# Editing an antibody Fv against UPF0250 protein Bphy_0213

Target, UPF0250 protein Bphy_0213 from Paraburkholderia phymatum: MSPVNESLIDFPCDFPIKVMGKSHPDFQTTIVEVIRQFDGGFDAERVEVRPSSGGNYTGLTVTVRALNREHLDDIYRALTGHPMVKVVL

Starting Fv, numbered sequentially along each chain: VH: QVQLVQSGAEVKKPGSSVKVSCKASGGSSTNQRISWVRQAPGQGLEYLGYIVITFDIPRYNQKFKGRVTITADKSTSTAYMELSSLRSEDTAVYYCARYFYDPDTKKYLFYWGQGTMVTVSS VL: DVVMTQSPLSLPVTLGQPASISCRSSQSLLFSDGKNYLYWFQQRPGQSPRRLIYKASNRDSGVPDRFSGSGSGTDFTLKISRVEAEDVGVYYCMQEYEYPLTFGQGTKLEIK

This is the structural model for those sequences.
């Protein structure tokens, strides 16, 4: 799941990243802004929202166009380090 | 209105270094990624690398790895490109360029700085 | 690295006549999303480049409709239906399929 294995991934690729954080009206917009710094043509309509059972958390699946392993790893680091983000898978 | 403003022209000797600045101003608060491209006189365009300013993440064309250093100052929205061990074939106009999504107009925009002439001569 | 090859390198055209510029890549630029990661830029004399076409066929904002892009995979074409005096300059294709980004050699369009 979480670790990227370069021997199994052909780049460039569409790569789904699962992001979870506490529900907030700006959560989705904020995550899209982070993604766009790395995937400049990212279409916000490619975000899939997954509600949690309790409504306290919001899950997003953001499918990014990753050009190589470094590019994908940079996106993961940026998301993991973001204060609104609890889990990145 | 989005602008990329670069530092002025430079004349350098072989073996020295040059550092070109690119200040992003105007537009949305998400002006975060700057690419660098050069153009030798009478020649085509050549990609050097980019930096994601907010996260201070530079990436390089491997052709220039070891000679190019790309840095940023987030507080001033300024990117820098430094090229070391200069040779006469490094004489070129150096451009910064920015990919930008405007959330108000929902348009993807691409801007170039005005260019910085770097001349390497004895 | 993806090699981008343009032809012709010099293109003299009579005002009002069509112009066509070819760009060929050393590998397919067609991604699994059905899009070609190929871009066209115009550089007028003494100016910075300006993007004309993104993802092979989409005109950028403010680009006249006499410009059109076409092609897929490895073969792409920029067409100008009726050349005007302001169209003088050098035209470049660029790929964003993979890093490093690479450009064609340029096509210099001149009015004869």

All structures and binding effects here were computed, not measured, and may be mistaken.

## Round 1: VH Thr30Ser, VH Gln32Leu, VL Lys35Asn

Predicted affinity was higher with these edits to CDR-H1 and CDR-L1, and the variant became the incumbent. VH Thr30 had rested against target Glu33, whereas serine made a backbone hydrogen bond to target Gln37. VH residue 32 only grazed that glutamine before and after. VL residue 35 had no lasting contact, though nearby VL Tyr37 gained a hydrogen bond to target Arg65. This round alone could not apportion the credit.

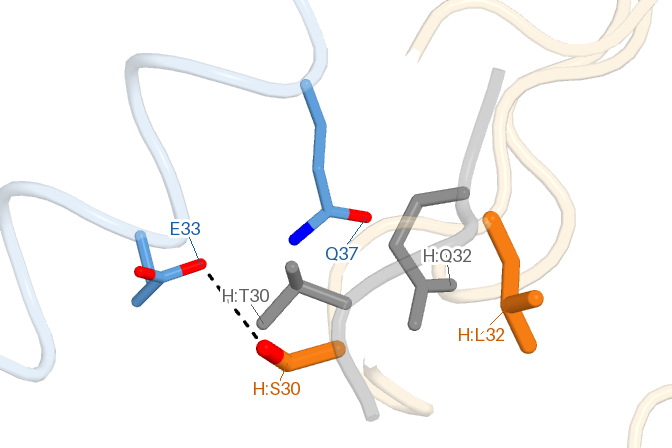
VH Thr30Ser and Gln32Leu by target Glu33 and Gln37, with old side chains gray, new ones orange and target residues blue. In every panel, a dashed line is a polar contact in that particular model; the discussion ignores those that don't recur across predictions.

## Round 2: VL Tyr99Arg

Arginine at this CDR-L3 position was predicted to be neutral, so the incumbent stayed. It lay against target Leu67 and His71 as tyrosine had, suggesting that its long side chain could stand in for the ring.

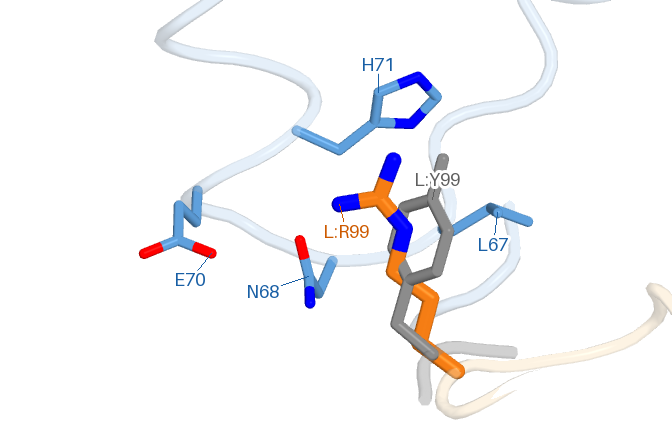
VL Tyr99Arg with target Leu67, Asn68, Glu70 and His71.

## Round 3: VH Ser30Thr, Leu32Asn, Leu109Lys

These edits left predicted affinity about the same and were not kept. VH Thr30 traded the backbone bond with target Gln37 for packing against target Glu33, while VH Asn32 remained marginal. VH residue 109, in CDR-H3, stayed off the target, which may explain why a charge was acceptable.

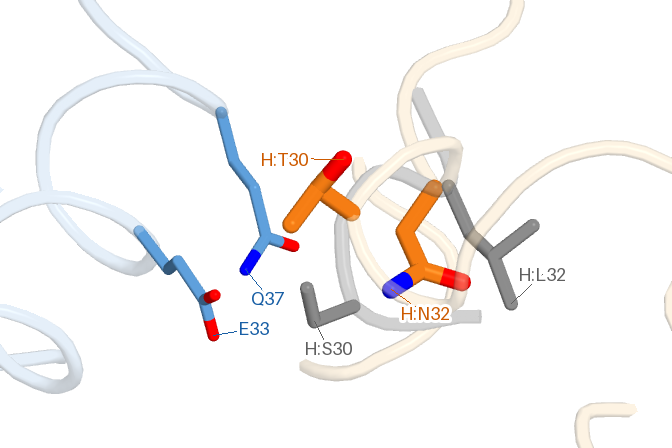
VH Ser30Thr and Leu32Asn near target Glu33 and Gln37.

## Round 4: VH Ser30Thr, Leu32Gln, Tyr99Thr

This combination was expected to hurt and was dropped. In CDR-H3, VH Tyr99 had covered target Gly40, where the lack of a side chain lets a ring approach the backbone. Threonine apparently could not reach. Meanwhile VH Thr30 disengaged, VH Gln32 made a backbone bond to target Gln37, and VH Arg33 lost its hydrogen bond to the backbone of target Phe38. Either loop could have been responsible.

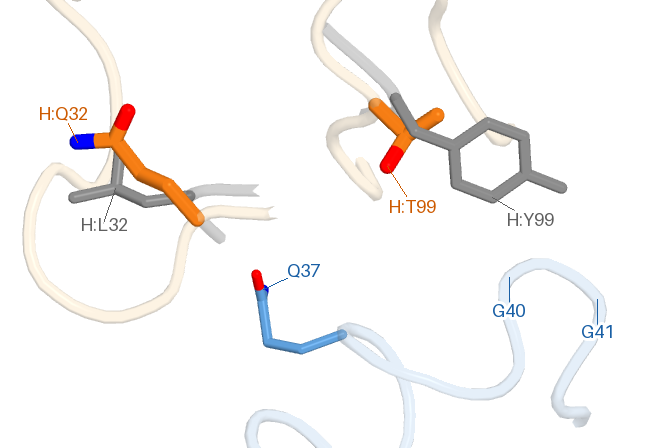
VH Tyr99Thr and Leu32Gln with target Gln37, Gly40 and Gly41.

## Round 5: VL Ser32Glu

Glutamate here in CDR-L1 was predicted to be tolerated, but did not displace the incumbent. Serine had only brushed target Asp14; glutamate packed against it and hydrogen-bonded to its backbone. Repulsion between the neighbouring carboxylates may have cancelled that gain.

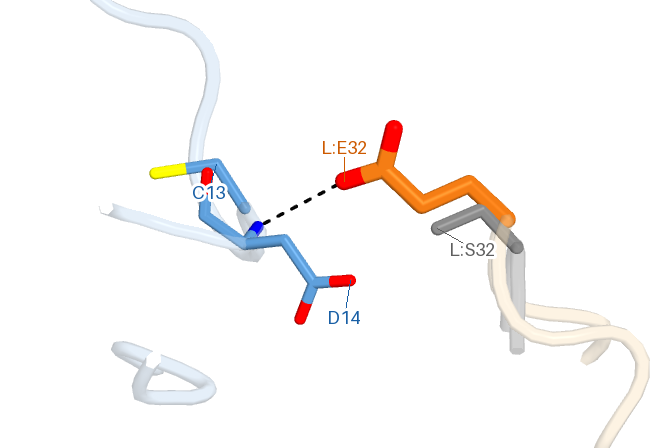
VL Ser32Glu beside target Cys13 and Asp14.

## Round 6: VH Ser30Gln

Predicted affinity was lower with glutamine, so serine stayed. The backbone bond to target Gln37 faded to a glancing contact, and farther away VH Arg59 lost its salt bridge to target Glu70. A small residue probably suited this part of CDR-H1 better.

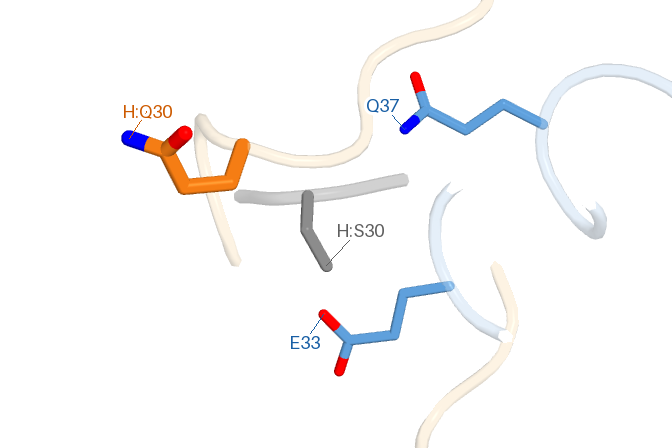
VH Ser30Gln near target Glu33 and Gln37.

## Round 7: VH Pro103Tyr, VL Tyr99Arg

The pair was predicted to be neutral and was set aside. Unlike proline, VH Tyr103 reached from CDR-H3 to hydrogen-bond with target Glu33 and Arg36, while VL Arg99 preserved the packing against target Leu67 and His71. Losses elsewhere, including the bond from VH Arg33 to target Phe38, may have offset the additions.

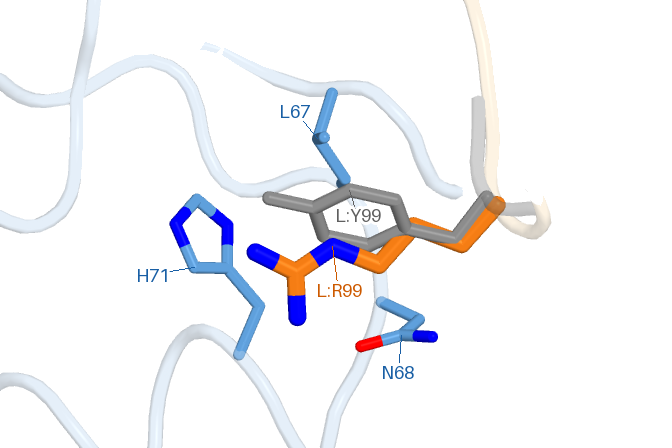
VL Tyr99Arg with target Leu67, Asn68 and His71.

## Round 8: VH Leu32Tyr, VL Phe31Trp, VL Tyr99Ile

Together these were predicted to be damaging, and none was retained. In CDR-L1, tryptophan kept phenylalanine's contacts with target Pro12, Cys13, Asp14 and Arg65, reached target Leu67, and hydrogen-bonded to the aspartate. The other edited positions kept their contacts. However, the pose shifted, and VH Val52 and Thr54 lost their interactions with target Gln37. Added bulk may have unseated the Fv, but no single edit could be blamed.

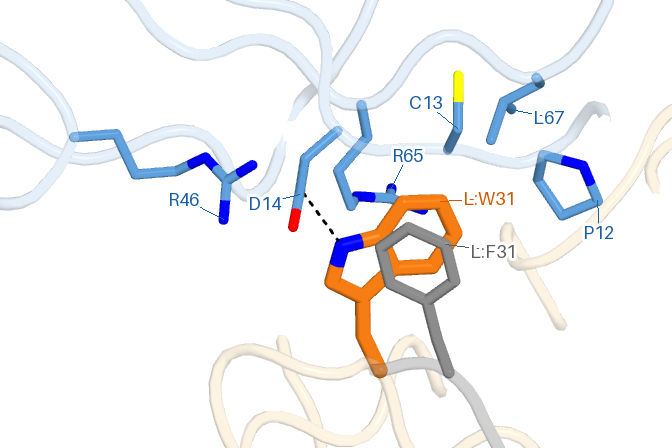
VL Phe31Trp among target Pro12, Cys13, Asp14, Arg46, Arg65 and Leu67.

## Round 9: VH Phe55His

Histidine at this CDR-H2 site was predicted to be deleterious and was discarded. Phenylalanine had sat against target Val34, Gln37, Phe38 and Ala78, a largely nonpolar helical patch. Histidine lay instead against target Asp74, Arg77 and Ala78. The smaller, more polar ring was likely a poor match for the original patch.

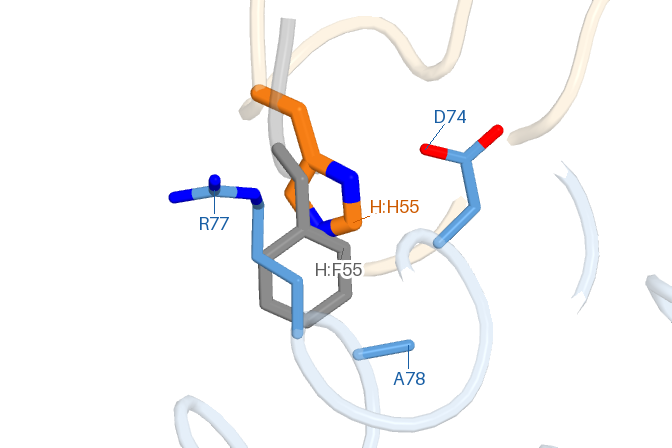
VH Phe55His with target Asp74, Arg77 and Ala78, the old binder overlaid on the new pose.

## Round 10: VH Ser30Thr, Phe100Tyr, Asp104Tyr

This set was expected neither to help nor to hurt, and the incumbent stood. VH Thr30 kept the backbone bond to target Gln37 and added a hydrogen bond to target Glu33. Neither CDR-H3 position engaged the target steadily before or after, which may be why new tyrosines mattered little.

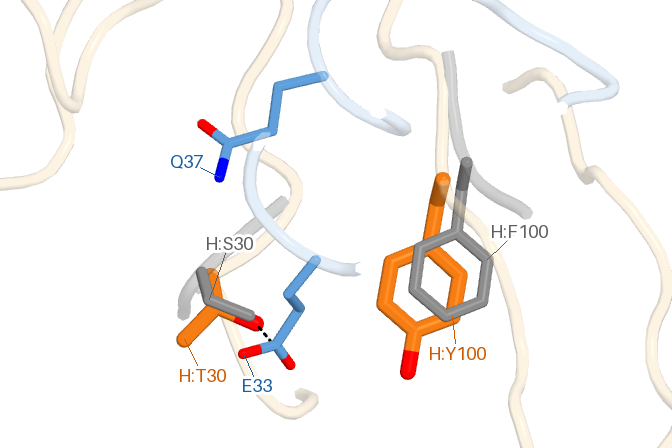
VH Ser30Thr and Phe100Tyr with target Glu33 and Gln37.

## Round 11: VH Leu32Gln

Restoring glutamine alone probably lowered predicted affinity, so leucine stayed. VH Asn31, Gln32 and Arg33 formed backbone bonds to target Gln37, but VH Arg33 lost its bond to target Phe38, and VH Thr54 its bond to target Gln37. Leucine made little contact itself, so any benefit may have come from shaping CDR-H1.

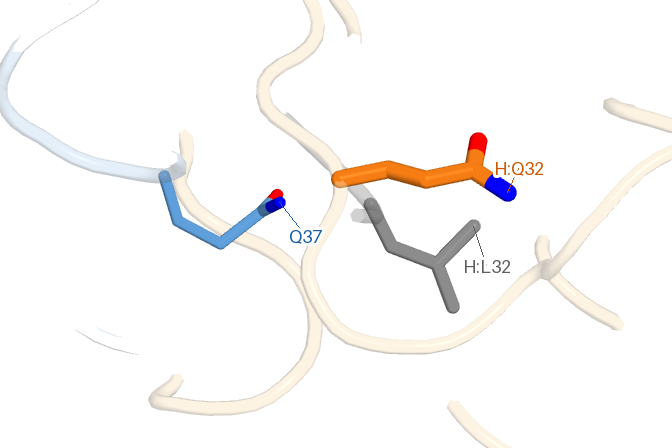
VH Leu32Gln beside target Gln37.

## Round 12: VH Ile57His

This CDR-H2 edit was expected to hurt and was not adopted. Isoleucine had pressed against target Phe38 and Asp74, whereas histidine merely skimmed target Asp74 and Arg77. Neighbouring VH Phe55 also lost target Val34, suggesting that the branched hydrocarbon helped seat the loop.

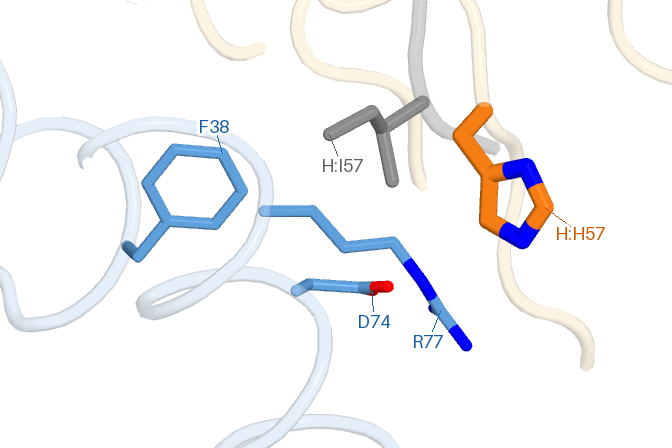
VH Ile57His with target Phe38, Asp74 and Arg77.

## Round 13: VH Ser30Thr, VL Glu96Ile

The two edits were predicted to be tolerated, without a gain, and were left behind. VH Thr30 made only faint contact with target Gln37. In CDR-L3, isoleucine preserved glutamate's backbone bond to target Arg65, an interaction that does not require an acidic side chain.

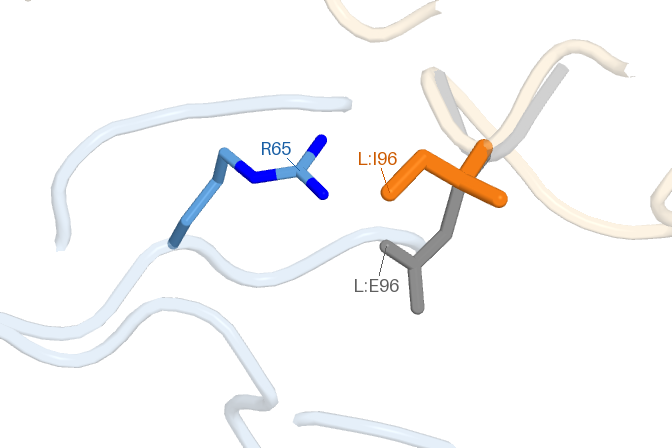
VL Glu96Ile beside target Arg65.

## Round 14: VH Pro58Ala, VL Tyr99Arg

This pairing was predicted to be advantageous and became the incumbent. VL Arg99 again lay against target Leu67 and His71, and VH residue 58 had no stable contact in either form, so the contacts did not explain the gain. Since the arginine alone had been neutral, removing proline may have relaxed CDR-H2, or the edits may have worked jointly.

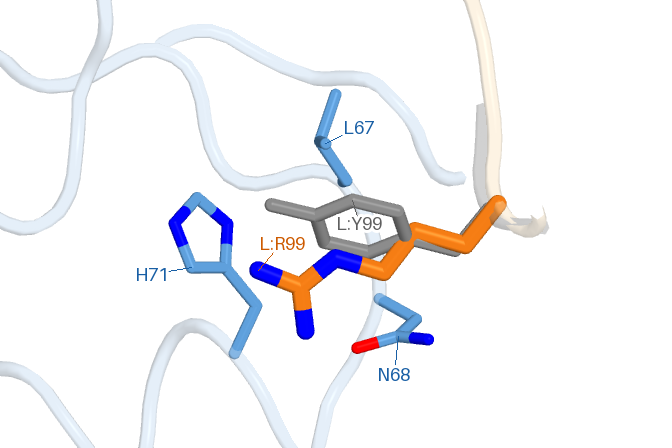
VL Tyr99Arg near target Leu67, Asn68 and His71.

## Round 15: VH Pro103Tyr, Asp104Tyr, Phe110Ser

Predicted affinity hardly moved with these CDR-H3 edits, which were not kept. VH Tyr103 again hydrogen-bonded to target Glu33 and Arg36, while the other two positions stayed clear. In what looked like an even trade, VH Tyr108 lost its bonds to target Arg36 and Phe42, and VH Tyr99 came off target Gly40.

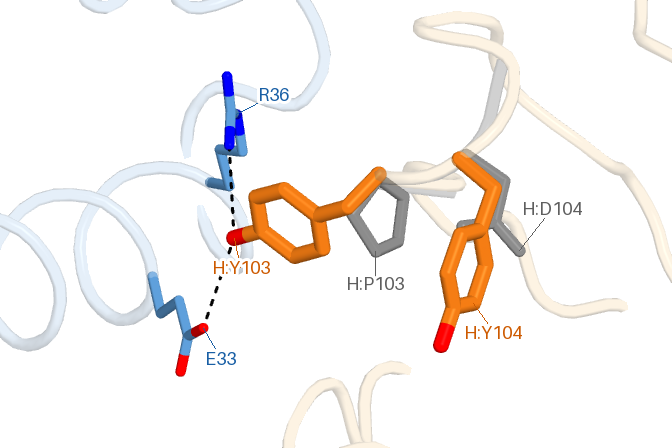
VH Pro103Tyr and Asp104Tyr with target Glu33 and Arg36.

## Round 16: VL Tyr97Ile

Isoleucine here in CDR-L3 was predicted to be slightly beneficial and joined the incumbent. It kept tyrosine's packing against target Pro12 but lost the backbone bond to target Arg65. A compact aliphatic group may have fitted the proline better, though the contacts showed no clear reason.

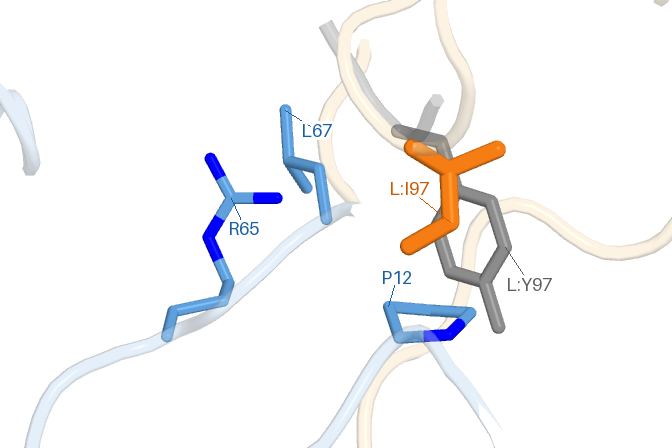
VL Tyr97Ile with target Pro12, Arg65 and Leu67.

## Round 17: VH Phe55Trp, Ile57Asn, Tyr108Glu

Predicted affinity was far lower with this set, and the incumbent remained. VH Trp55 left target Val34 for target Asp74 and Arg77, much as histidine had. VH Asn57 exchanged packing against target Phe38 and Asp74 for a hydrogen bond to target Arg77. VH Glu108 bonded to the backbone of target Gly41 but gave up tyrosine's packing and its bonds to target Arg36 and Phe42. Disturbing CDR-H2 and CDR-H3 together plausibly explained the size of the loss.

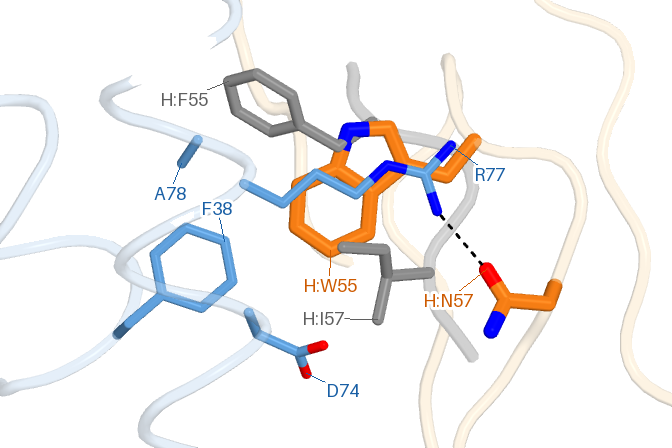
VH Phe55Trp and Ile57Asn with target Phe38, Asp74, Arg77 and Ala78, the old binder overlaid on the new pose.

## The overall best design

The round 16 variant ranked best, with predicted affinity far higher than the start and a confidently modelled interface. It carried VH Thr30Ser, Gln32Leu and Pro58Ala, plus VL Lys35Asn, Tyr97Ile and Tyr99Arg.

Final Fv: VH: QVQLVQSGAEVKKPGSSVKVSCKASGGSSSNLRISWVRQAPGQGLEYLGYIVITFDIARYNQKFKGRVTITADKSTSTAYMELSSLRSEDTAVYYCARYFYDPDTKKYLFYWGQGTMVTVSS VL: DVVMTQSPLSLPVTLGQPASISCRSSQSLLFSDGNNYLYWFQQRPGQSPRRLIYKASNRDSGVPDRFSGSGSGTDFTLKISRVEAEDVGVYYCMQEIERPLTFGQGTKLEIK

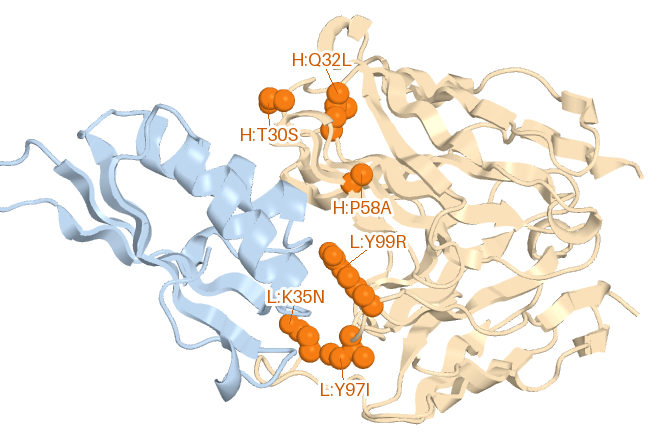
The final complex, with the target pale blue, the binder pale orange and side chains that differ from the start as orange spheres.

## What this target wants from a binder

The predictions favored hydrophobic CDR-H2 side chains, VH Phe55 and Ile57, against the target's helical patch of Val34, Phe38 and Ala78. They also favored tyrosines at VH 99 and 108 over target Gly40 and Gly41, although these were only replaced alongside other edits. CDR-H1 did best with a small residue at VH 30 and probably leucine over glutamine at VH 32. VH Arg59, never varied, supplied salt bridges to target Glu70 and Asp74.

VL Phe31 and Ile97 covered target Pro12, while VL Tyr37 and Glu96 held target Arg65. Tyrosine or arginine at VL 99 suited target Leu67 and His71, with arginine favored when accompanied by VH Ala58.

The predictions argued against histidine at VH 55 or 57, glutamine at VH 30 and, less certainly, tryptophan at VH 55 or VL 31. Extra hydrogen bonds alone were a poor guide, as variants that added them often lost contacts elsewhere and ranked no higher.